# An antibody Fv against a Flavobacteriaceae HTH protein

The surface this antibody covers is largely helical, with lysines and glutamates among hydrophobic side chains and exposed loop backbone alongside. It belongs to the target, an HTH domain-containing protein from Flavobacteriaceae.

Target sequence: MNQKTYLKFSEVLEITGISERTFRYRIKELKTKYKNNPELLHKKQHSWKIHQSILFEFNPKYNITKTKKN

Starting Fv: VH: QITLKESGPTLVKPTQTLTLTCTVSGFSLTDYSVHWIRQPPGKALEWLGVIRIIGNTNYNAAFMSRLTITKDNSKNQVVLTMNNMDPVDTATYYCARSRLYSRTLAYWGQGTLVTVSS VL: DIQMTQSPSSLSASVGDRVTITCKASQDIEDDLAWYQQKPGKAPKLLIYDASNRETGVPDRFSGSGYGTDFTFTISSLQPEDIATYFCQQAYSSSLTFGQGTKLEIK

Predicted complex (target, then binder):
Amino acid sequence: MNQKTYLKFSEVLEITGISERTFRYRIKELKTKYKNNPELLHKKQHSWKIHQSILFEFNPKYNITKTKKN
Amino acid sequence: QITLKESGPTLVKPTQTLTLTCTVSGFSLTDYSVHWIRQPPGKALEWLGVIRIIGNTNYNAAFMSRLTITKDNSKNQVVLTMNNMDPVDTATYYCARSRLYSRTLAYWGQGTLVTVSS
Amino acid sequence: DIQMTQSPSSLSASVGDRVTITCKASQDIEDDLAWYQQKPGKAPKLLIYDASNRETGVPDRFSGSGYGTDFTFTISSLQPEDIATYFCQQAYSSSLTFGQGTKLEIK
Repeated sequence: MNQKTYLKFSEVLEITGISERTFRYRIKELKTKYKNNPELLHKKQHSWKIHQSILFEFNPKYNITKTKKN
Repeated sequence: QITLKESGPTLVKPTQTLTLTCTVSGFSLTDYSVHWIRQPPGKALEWLGVIRIIGNTNYNAAFMSRLTITKDNSKNQVVLTMNNMDPVDTATYYCARSRLYSRTLAYWGQGTLVTVSS
Repeated sequence: DIQMTQSPSSLSASVGDRVTITCKASQDIEDDLAWYQQKPGKAPKLLIYDASNRETGVPDRFSGSGYGTDFTFTISSLQPEDIATYFCQQAYSSSLTFGQGTKLEIK
């Protein structure tokens, strides 16, 4: 079908086009920023779960409308 | 119907540059990454690189000094350029499209055998 | 680079047998593992993605399992048309890698 609500590490890289290094730097900041919003960003069974609505945090050229088109 | 097709020379001399074109149909290059993979006769698959949705690339470190992948979204074409070919580069070359949101390769071209010899 | 090691390199089995192939990653790749079937002279065909999901049109005798570093591919009841080479591929990192392949033959 079309959109996933939650994305894992490899899917964020694929959708946003960022490097692994960029992901590592941003996730360090974002885990603090969203520590009180586990519905948007959390880690389950050693895998990050990233809500589609915050993809702009990884690449500002993306938003929920642009992601849905893809 | 999603298709990919590799085209280009089947015989290349040592030191020459190989250029292969992957022509795609049934999807947009603005929506999916396209990968290049090769397979020497009787050997394992070797990933060469990818051109991603926004146009940036990732290359296998073993080939990155002589490998370039470009695309033209309007022509539905992805182009592989590999400099300084050697007989060990003889292989079947494939282009492949990923699944949505993944680097799993759901659609493959038929492949083209490139022989590098004098 | 993430190294993918398959076992065994080759395998002979009878029609109806349960066949198991394993793949080990040199680091945690979550469930970002795919299994492919390749017949001589043909392009690879995706069978399993995300470690356990069958691609559309793939018979249910093919299955996959695993998470992290250890993965298993199973054919529950081998059919004559399953003669092929099978290989795994990690889809976790920016640089993809494939296992060396397992050649499956019928006794």

All structures here, and all judgments of whether a substitution helps or harms binding, are computed rather than measured. Numbering runs sequentially along each chain, without an antibody scheme. Each variant is compared with its parent sequence, the best design so far.

## Light-chain E30D and D32Y

In CDR-L1, light-chain E30 hydrogen-bonds to target S47, while light-chain D32 forms a salt bridge with target K8 and a hydrogen bond with S10. What happens when the first shortens and the second becomes aromatic?

Prediction: The variant is predicted to bind much more weakly, and no reliable pose emerges. Losing the salt bridge is a plausible cause, though either substitution could contribute.

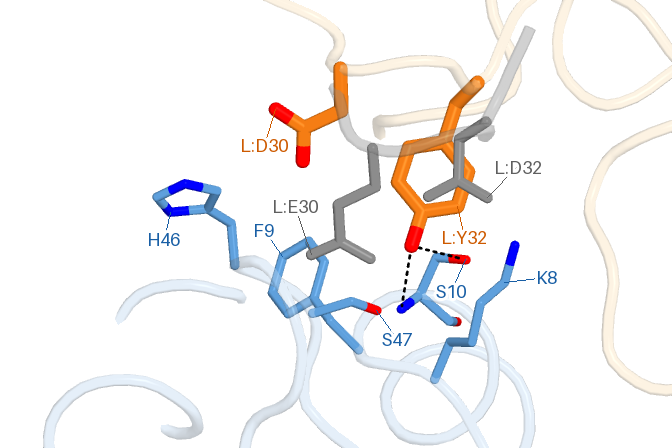
Light-chain E30D and D32Y near target K8, S10 and S47, with old side chains gray, new ones orange and target residues blue. In every panel, a dashed line is a polar contact in that particular model; only those that persist from model to model count as bonds in the text.

## Heavy-chain R103V and light-chain Y92R

Heavy-chain R103 pairs with target E14, and light-chain Y92 rests against target F9. Can one site give up an arginine while the other gains one?

Prediction: Predicted affinity is far lower. The complex is too uncertain to read, but valine cannot form a salt bridge, and arginine may replace aromatic packing poorly.

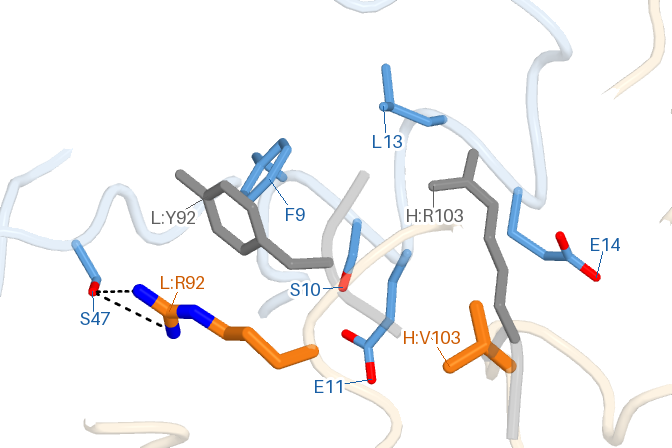
Heavy-chain R103V and light-chain Y92R beside target F9 and E14.

## Heavy-chain L100D and Y101A

In CDR-H3, heavy-chain L100 grazes target N2 and N70, while heavy-chain Y101 lies against target K4, E11 and I15. How do aspartate and alanine compare?

Prediction: This is a poorer predicted binder, with no dependable placement. Removing the ring probably costs packing, although the aspartate may also matter.

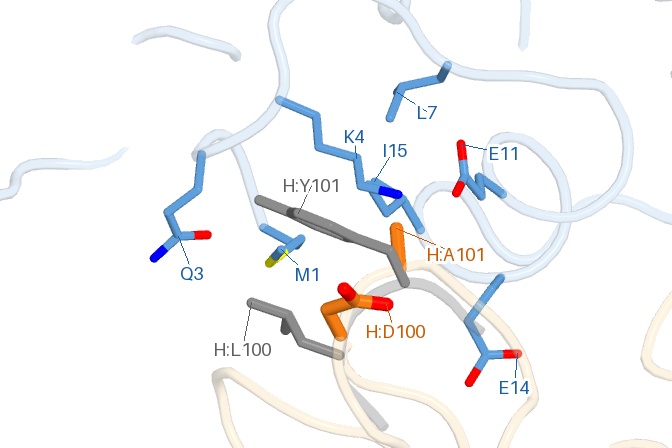
Heavy-chain L100D and Y101A with target K4, E11 and I15.

## Heavy-chain N56Y and light-chain D32K

Heavy-chain N56 hydrogen-bonds to the backbone of target G17, and light-chain D32 pairs with target K8. What follows from a ring at one and a reversed charge at the other?

Prediction: The pair is expected to reduce affinity sharply. The model settles on no clear pose; repulsion between the new lysine and target K8 is one possible reason.

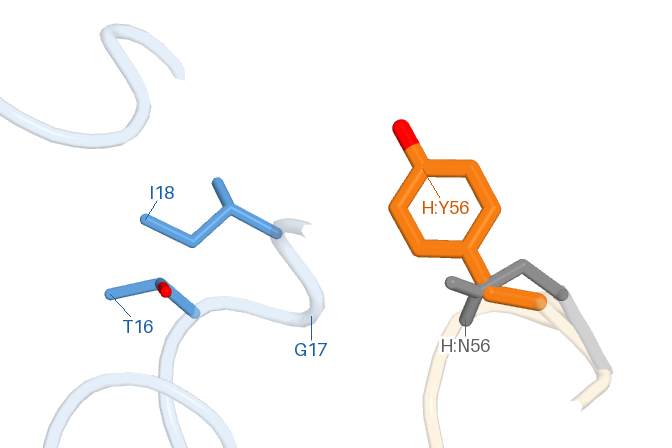
Heavy-chain N56Y, laid onto the earlier design's pose, near target T16, G17 and I18.

## Light-chain D32L

Light-chain D32 also packs against target K8, besides its polar bonds to K8 and S10. Is a similarly shaped nonpolar side chain enough?

Prediction: The variant is far less likely to bind, by the model, and cannot be placed with confidence. This lone substitution suggests that aspartate's charge and hydrogen bonding matter, consistent with the tyrosine and lysine variants.

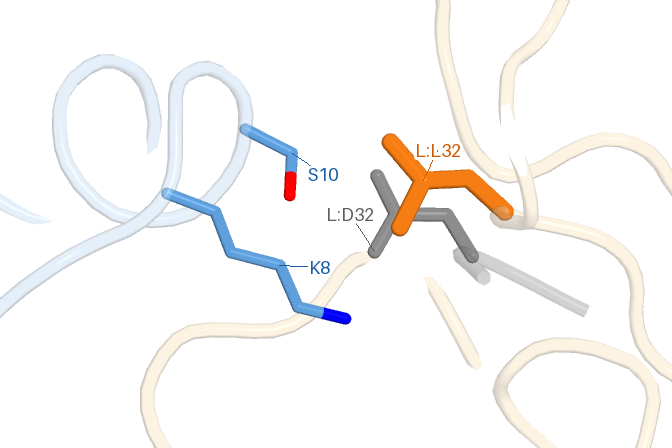
Light-chain D32L beside target K8 and S10.

## Heavy-chain L100P and R103I

Heavy-chain L100 only brushes the target's termini, whereas heavy-chain R103 forms a salt bridge with target E14. How does CDR-H3 take proline and isoleucine?

Prediction: Predicted affinity is much lower, and the new contacts are unresolved. As with valine, the missing salt bridge is a suspect, but proline could also distort the loop.

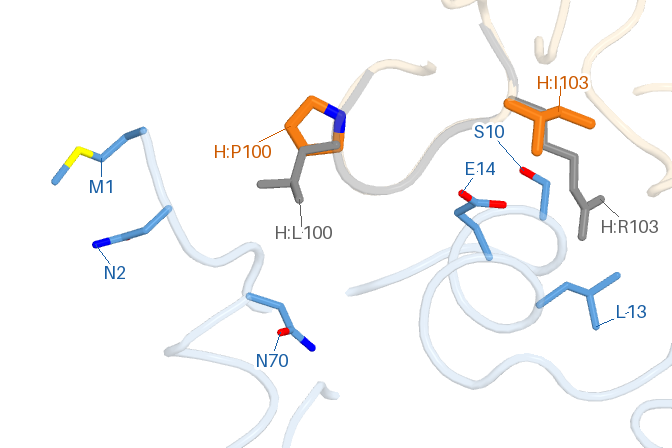
Heavy-chain L100P and R103I, overlaid on the earlier design's pose, with target N2, E14 and N70.

## Light-chain E55Q and S94T

Light-chain E55 makes no persistent target contact. In CDR-L3, light-chain S94 hydrogen-bonds to target E20 through both backbone and side chain. What do two conservative substitutions do?

Prediction: They are expected to enhance affinity, and both enter the parent sequence. Light-chain T94 keeps the backbone bond to target E20, while light-chain Q55 still has no steady partner. These contacts do not explain the gain.

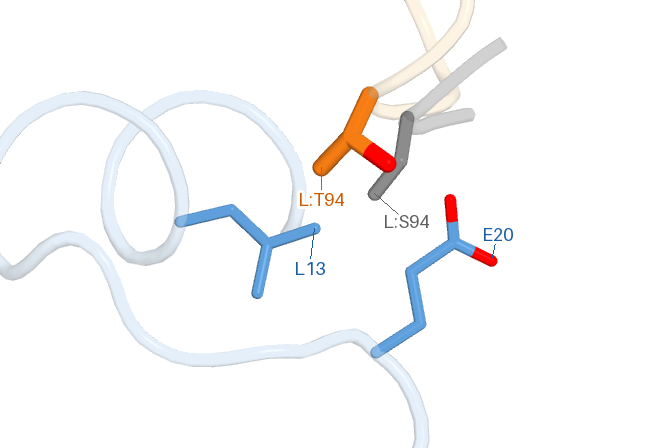
Light-chain S94T near target L13 and E20.

## Heavy-chain D31H and light-chain A51S

Heavy-chain D31, in CDR-H1, skims target K68, and light-chain A51 has no lasting contact. Do such peripheral positions matter?

Prediction: The variant is predicted to bind more tightly and becomes the parent sequence. Heavy-chain H31 lightly touches target K66, and light-chain S51 remains unengaged, so the cause is unclear.

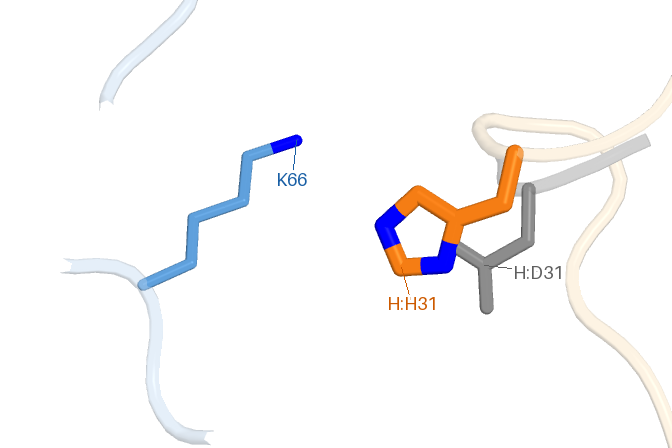
Heavy-chain D31H near target K66, with the old binder laid onto the new pose.

## Heavy-chain Y32F

Heavy-chain Y32 has no consistent contact with the target. What comes of removing its hydroxyl?

Prediction: Predicted affinity is higher, and the substitution is carried forward. The phenylalanine grazes target K69 and N70, and heavy-chain Y101 gains a hydrogen bond to the backbone of target K4. The benefit may be indirect, through the seating of CDR-H3.

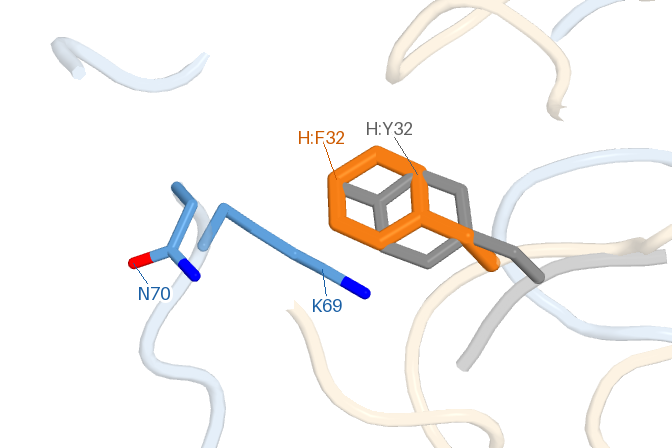
Heavy-chain Y32F beside target K69 and N70.

## Heavy-chain Y101N

Along with that backbone bond, heavy-chain Y101 now packs against target K4, L7, E11 and I15. Can a smaller polar residue do the job?

Prediction: This is a much poorer predicted binder. Asparagine retains only the contact with target I15, and heavy-chain R52 shifts from target G17 toward E14. As the alanine variant hints, the ring's broad reach seems important.

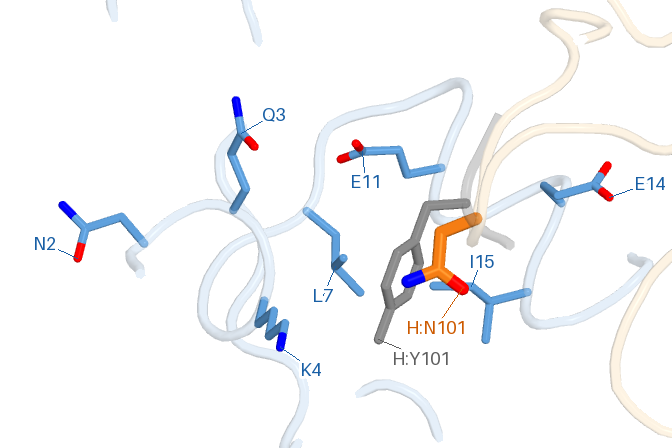
Heavy-chain Y101N among target K4, L7, E11 and I15.

## Heavy-chain R52G and light-chain D50S

In CDR-H2, heavy-chain R52 hydrogen-bonds to the target backbone at L13, G17 and I18. In CDR-L2, light-chain D50 pairs with target K8 but sits near the like-charged E11. What if both charges go?

Prediction: The variant is predicted to bind more weakly. Glycine holds no steady contact, serine scarcely reaches target K8, and heavy-chain I53 loses its packing. Those losses probably outweigh any relief of repulsion.

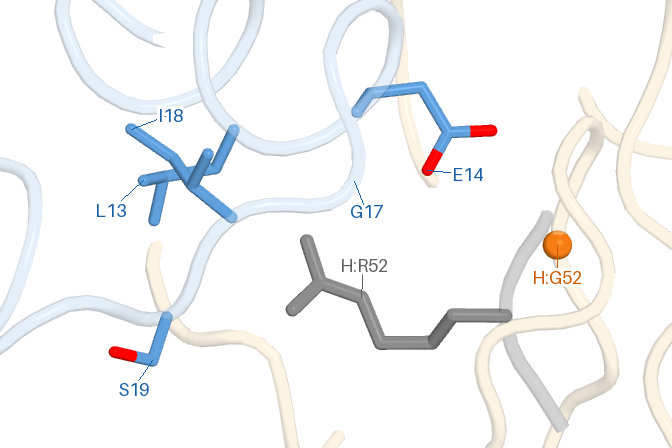
Heavy-chain R52G with target L13, G17 and I18.

## Heavy-chain H31W and light-chain Y92M

In the current parent sequence, heavy-chain H31 leans on target K68, and light-chain Y92 on target F9. How do a larger ring and a flexible chain fare?

Prediction: Together they are expected to reduce affinity. Tryptophan meets target K66 and methionine still covers F9, but light-chain T94 loses contact with target L13. A looser fit is possible, with neither substitution singled out.

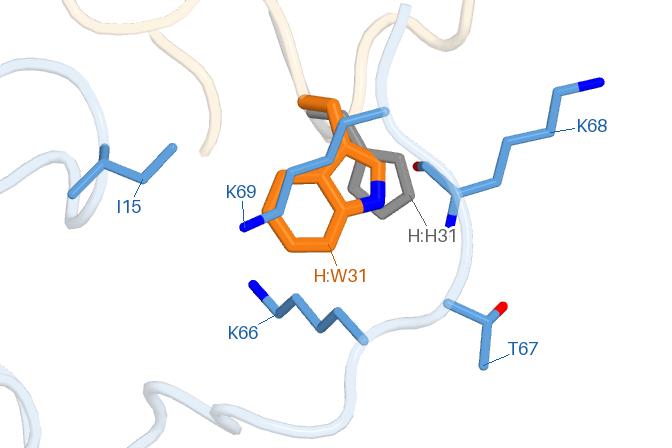
Heavy-chain H31W near target K66 and K68.

## Heavy-chain H31W and S102K

Heavy-chain H31 contacts target K68, while heavy-chain S102 just reaches target E14. What happens when the tryptophan comes with a lysine in CDR-H3?

Prediction: Predicted affinity is far lower. Tryptophan lies against target K69, and lysine forms a salt bridge with target E11 but approaches the positive K8. Heavy-chain I53 and I54 lose their packing at target G17. Repulsion and displacement may outweigh the new bridge.

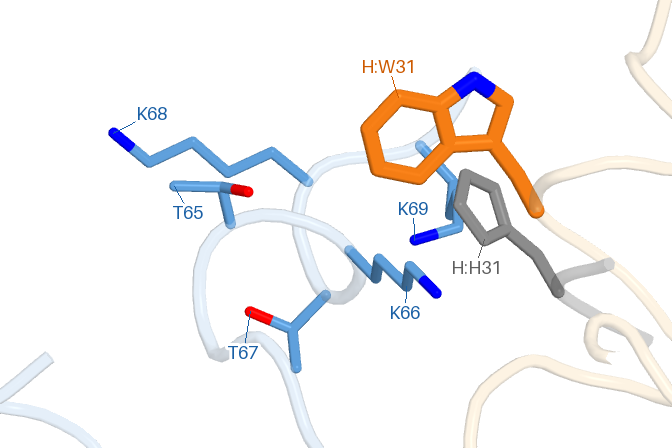
Heavy-chain H31W alongside target K68 and K69.

## Heavy-chain R52W and I53R

Heavy-chain R52 bonds to the target backbone around G17, and heavy-chain I53 covers target T16 and G17. Does this loop suit a ring with an arginine next door?

Prediction: By the model, the variant is much less likely to bind. Tryptophan packs against target E14 and G17, while the new arginine pairs with E14 and touches I15. These contacts apparently cannot replace the lost backbone hydrogen bonds and isoleucine packing.

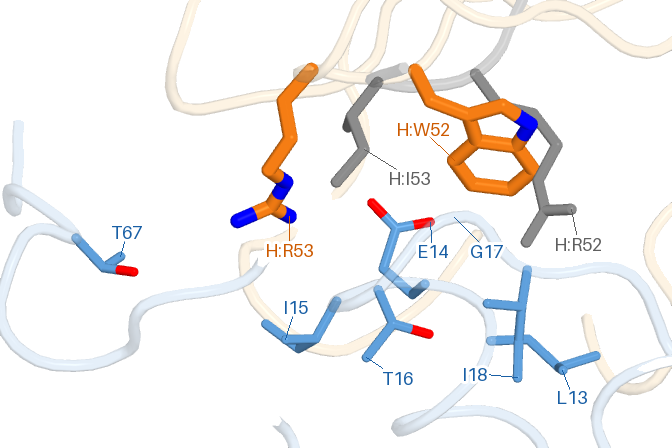
Heavy-chain R52W and I53R with target E14, I15, T16 and G17.

## Light-chain D32Y and A91Y

Light-chain D32 engages target K8 and S10, and light-chain A91 has only a glancing contact with S10. How do two tyrosines fit here?

Prediction: The variant is predicted to bind far more weakly and yields no trustworthy pose. Loss of the aspartate is again a likely cause, perhaps compounded by crowding.

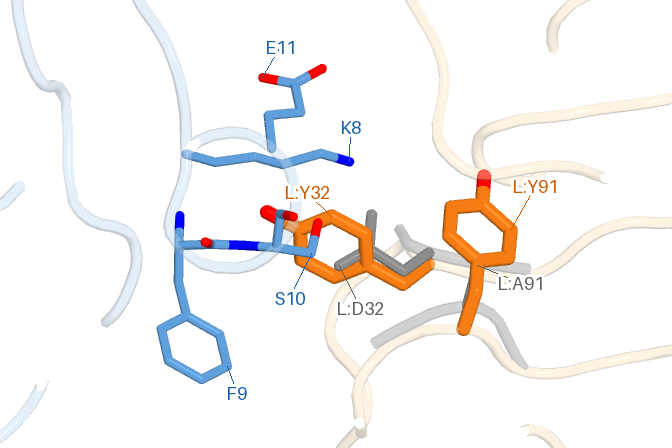
Light-chain D32Y and A91Y, placed on the earlier design's pose, near target K8 and S10.

## Light-chain D50R

Light-chain D50 is attracted to target K8 and repelled by target E11. Which neighbor counts for more when its charge is reversed?

Prediction: The substitution is expected to reduce affinity greatly. Arginine gains a salt bridge with target E11 but sits near K4 and K8, and heavy-chain R52 loses bonds to the target backbone. The lysines seem to dominate this patch, which also fits the serine variant.

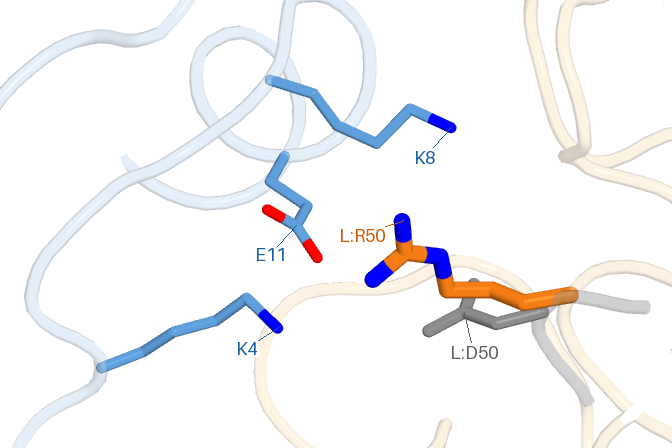
Light-chain D50R among target K4, K8 and E11.

## The design with light-chain E55Q, S94T and A51S and heavy-chain D31H and Y32F

The best design carries these five substitutions. It is a far better predicted binder than the start, and its interface is modelled with moderate confidence.

Final Fv: VH: QITLKESGPTLVKPTQTLTLTCTVSGFSLTHFSVHWIRQPPGKALEWLGVIRIIGNTNYNAAFMSRLTITKDNSKNQVVLTMNNMDPVDTATYYCARSRLYSRTLAYWGQGTLVTVSS VL: DIQMTQSPSSLSASVGDRVTITCKASQDIEDDLAWYQQKPGKAPKLLIYDSSNRQTGVPDRFSGSGYGTDFTFTISSLQPEDIATYFCQQAYSTSLTFGQGTKLEIK

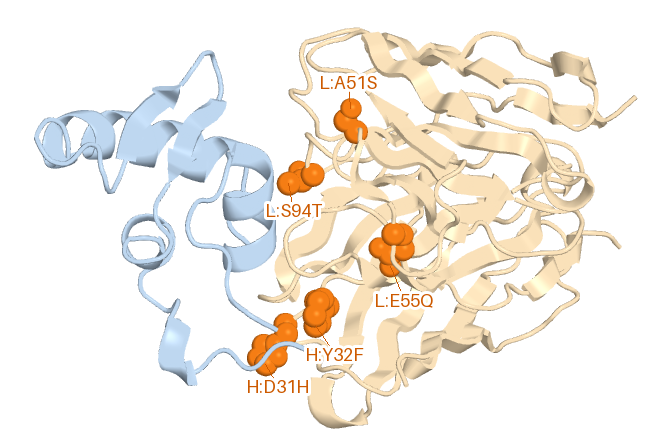
The whole final complex, with the target pale blue, the binder pale orange and side chains that differ from the start as orange spheres.

What does this target want from a binder? The predictions favor acidic side chains around target K8, supplied by light-chain D31, D32 and D50, with single substitutions supporting the last two. They also favor a large aromatic residue, heavy-chain Y101, spanning target K4, L7, E11 and I15.

Paired substitutions give less direct support to heavy-chain R103 at target E14, heavy-chain R52 and hydrophobic I53 at the target's G17 loop, and aromatic light-chain Y92 at target F9.

The predicted gains come from modest changes around this core. The predictions argue against positive charge near target K8, shrinking heavy-chain Y101, and trading established hydrogen bonds and packing for a new salt bridge.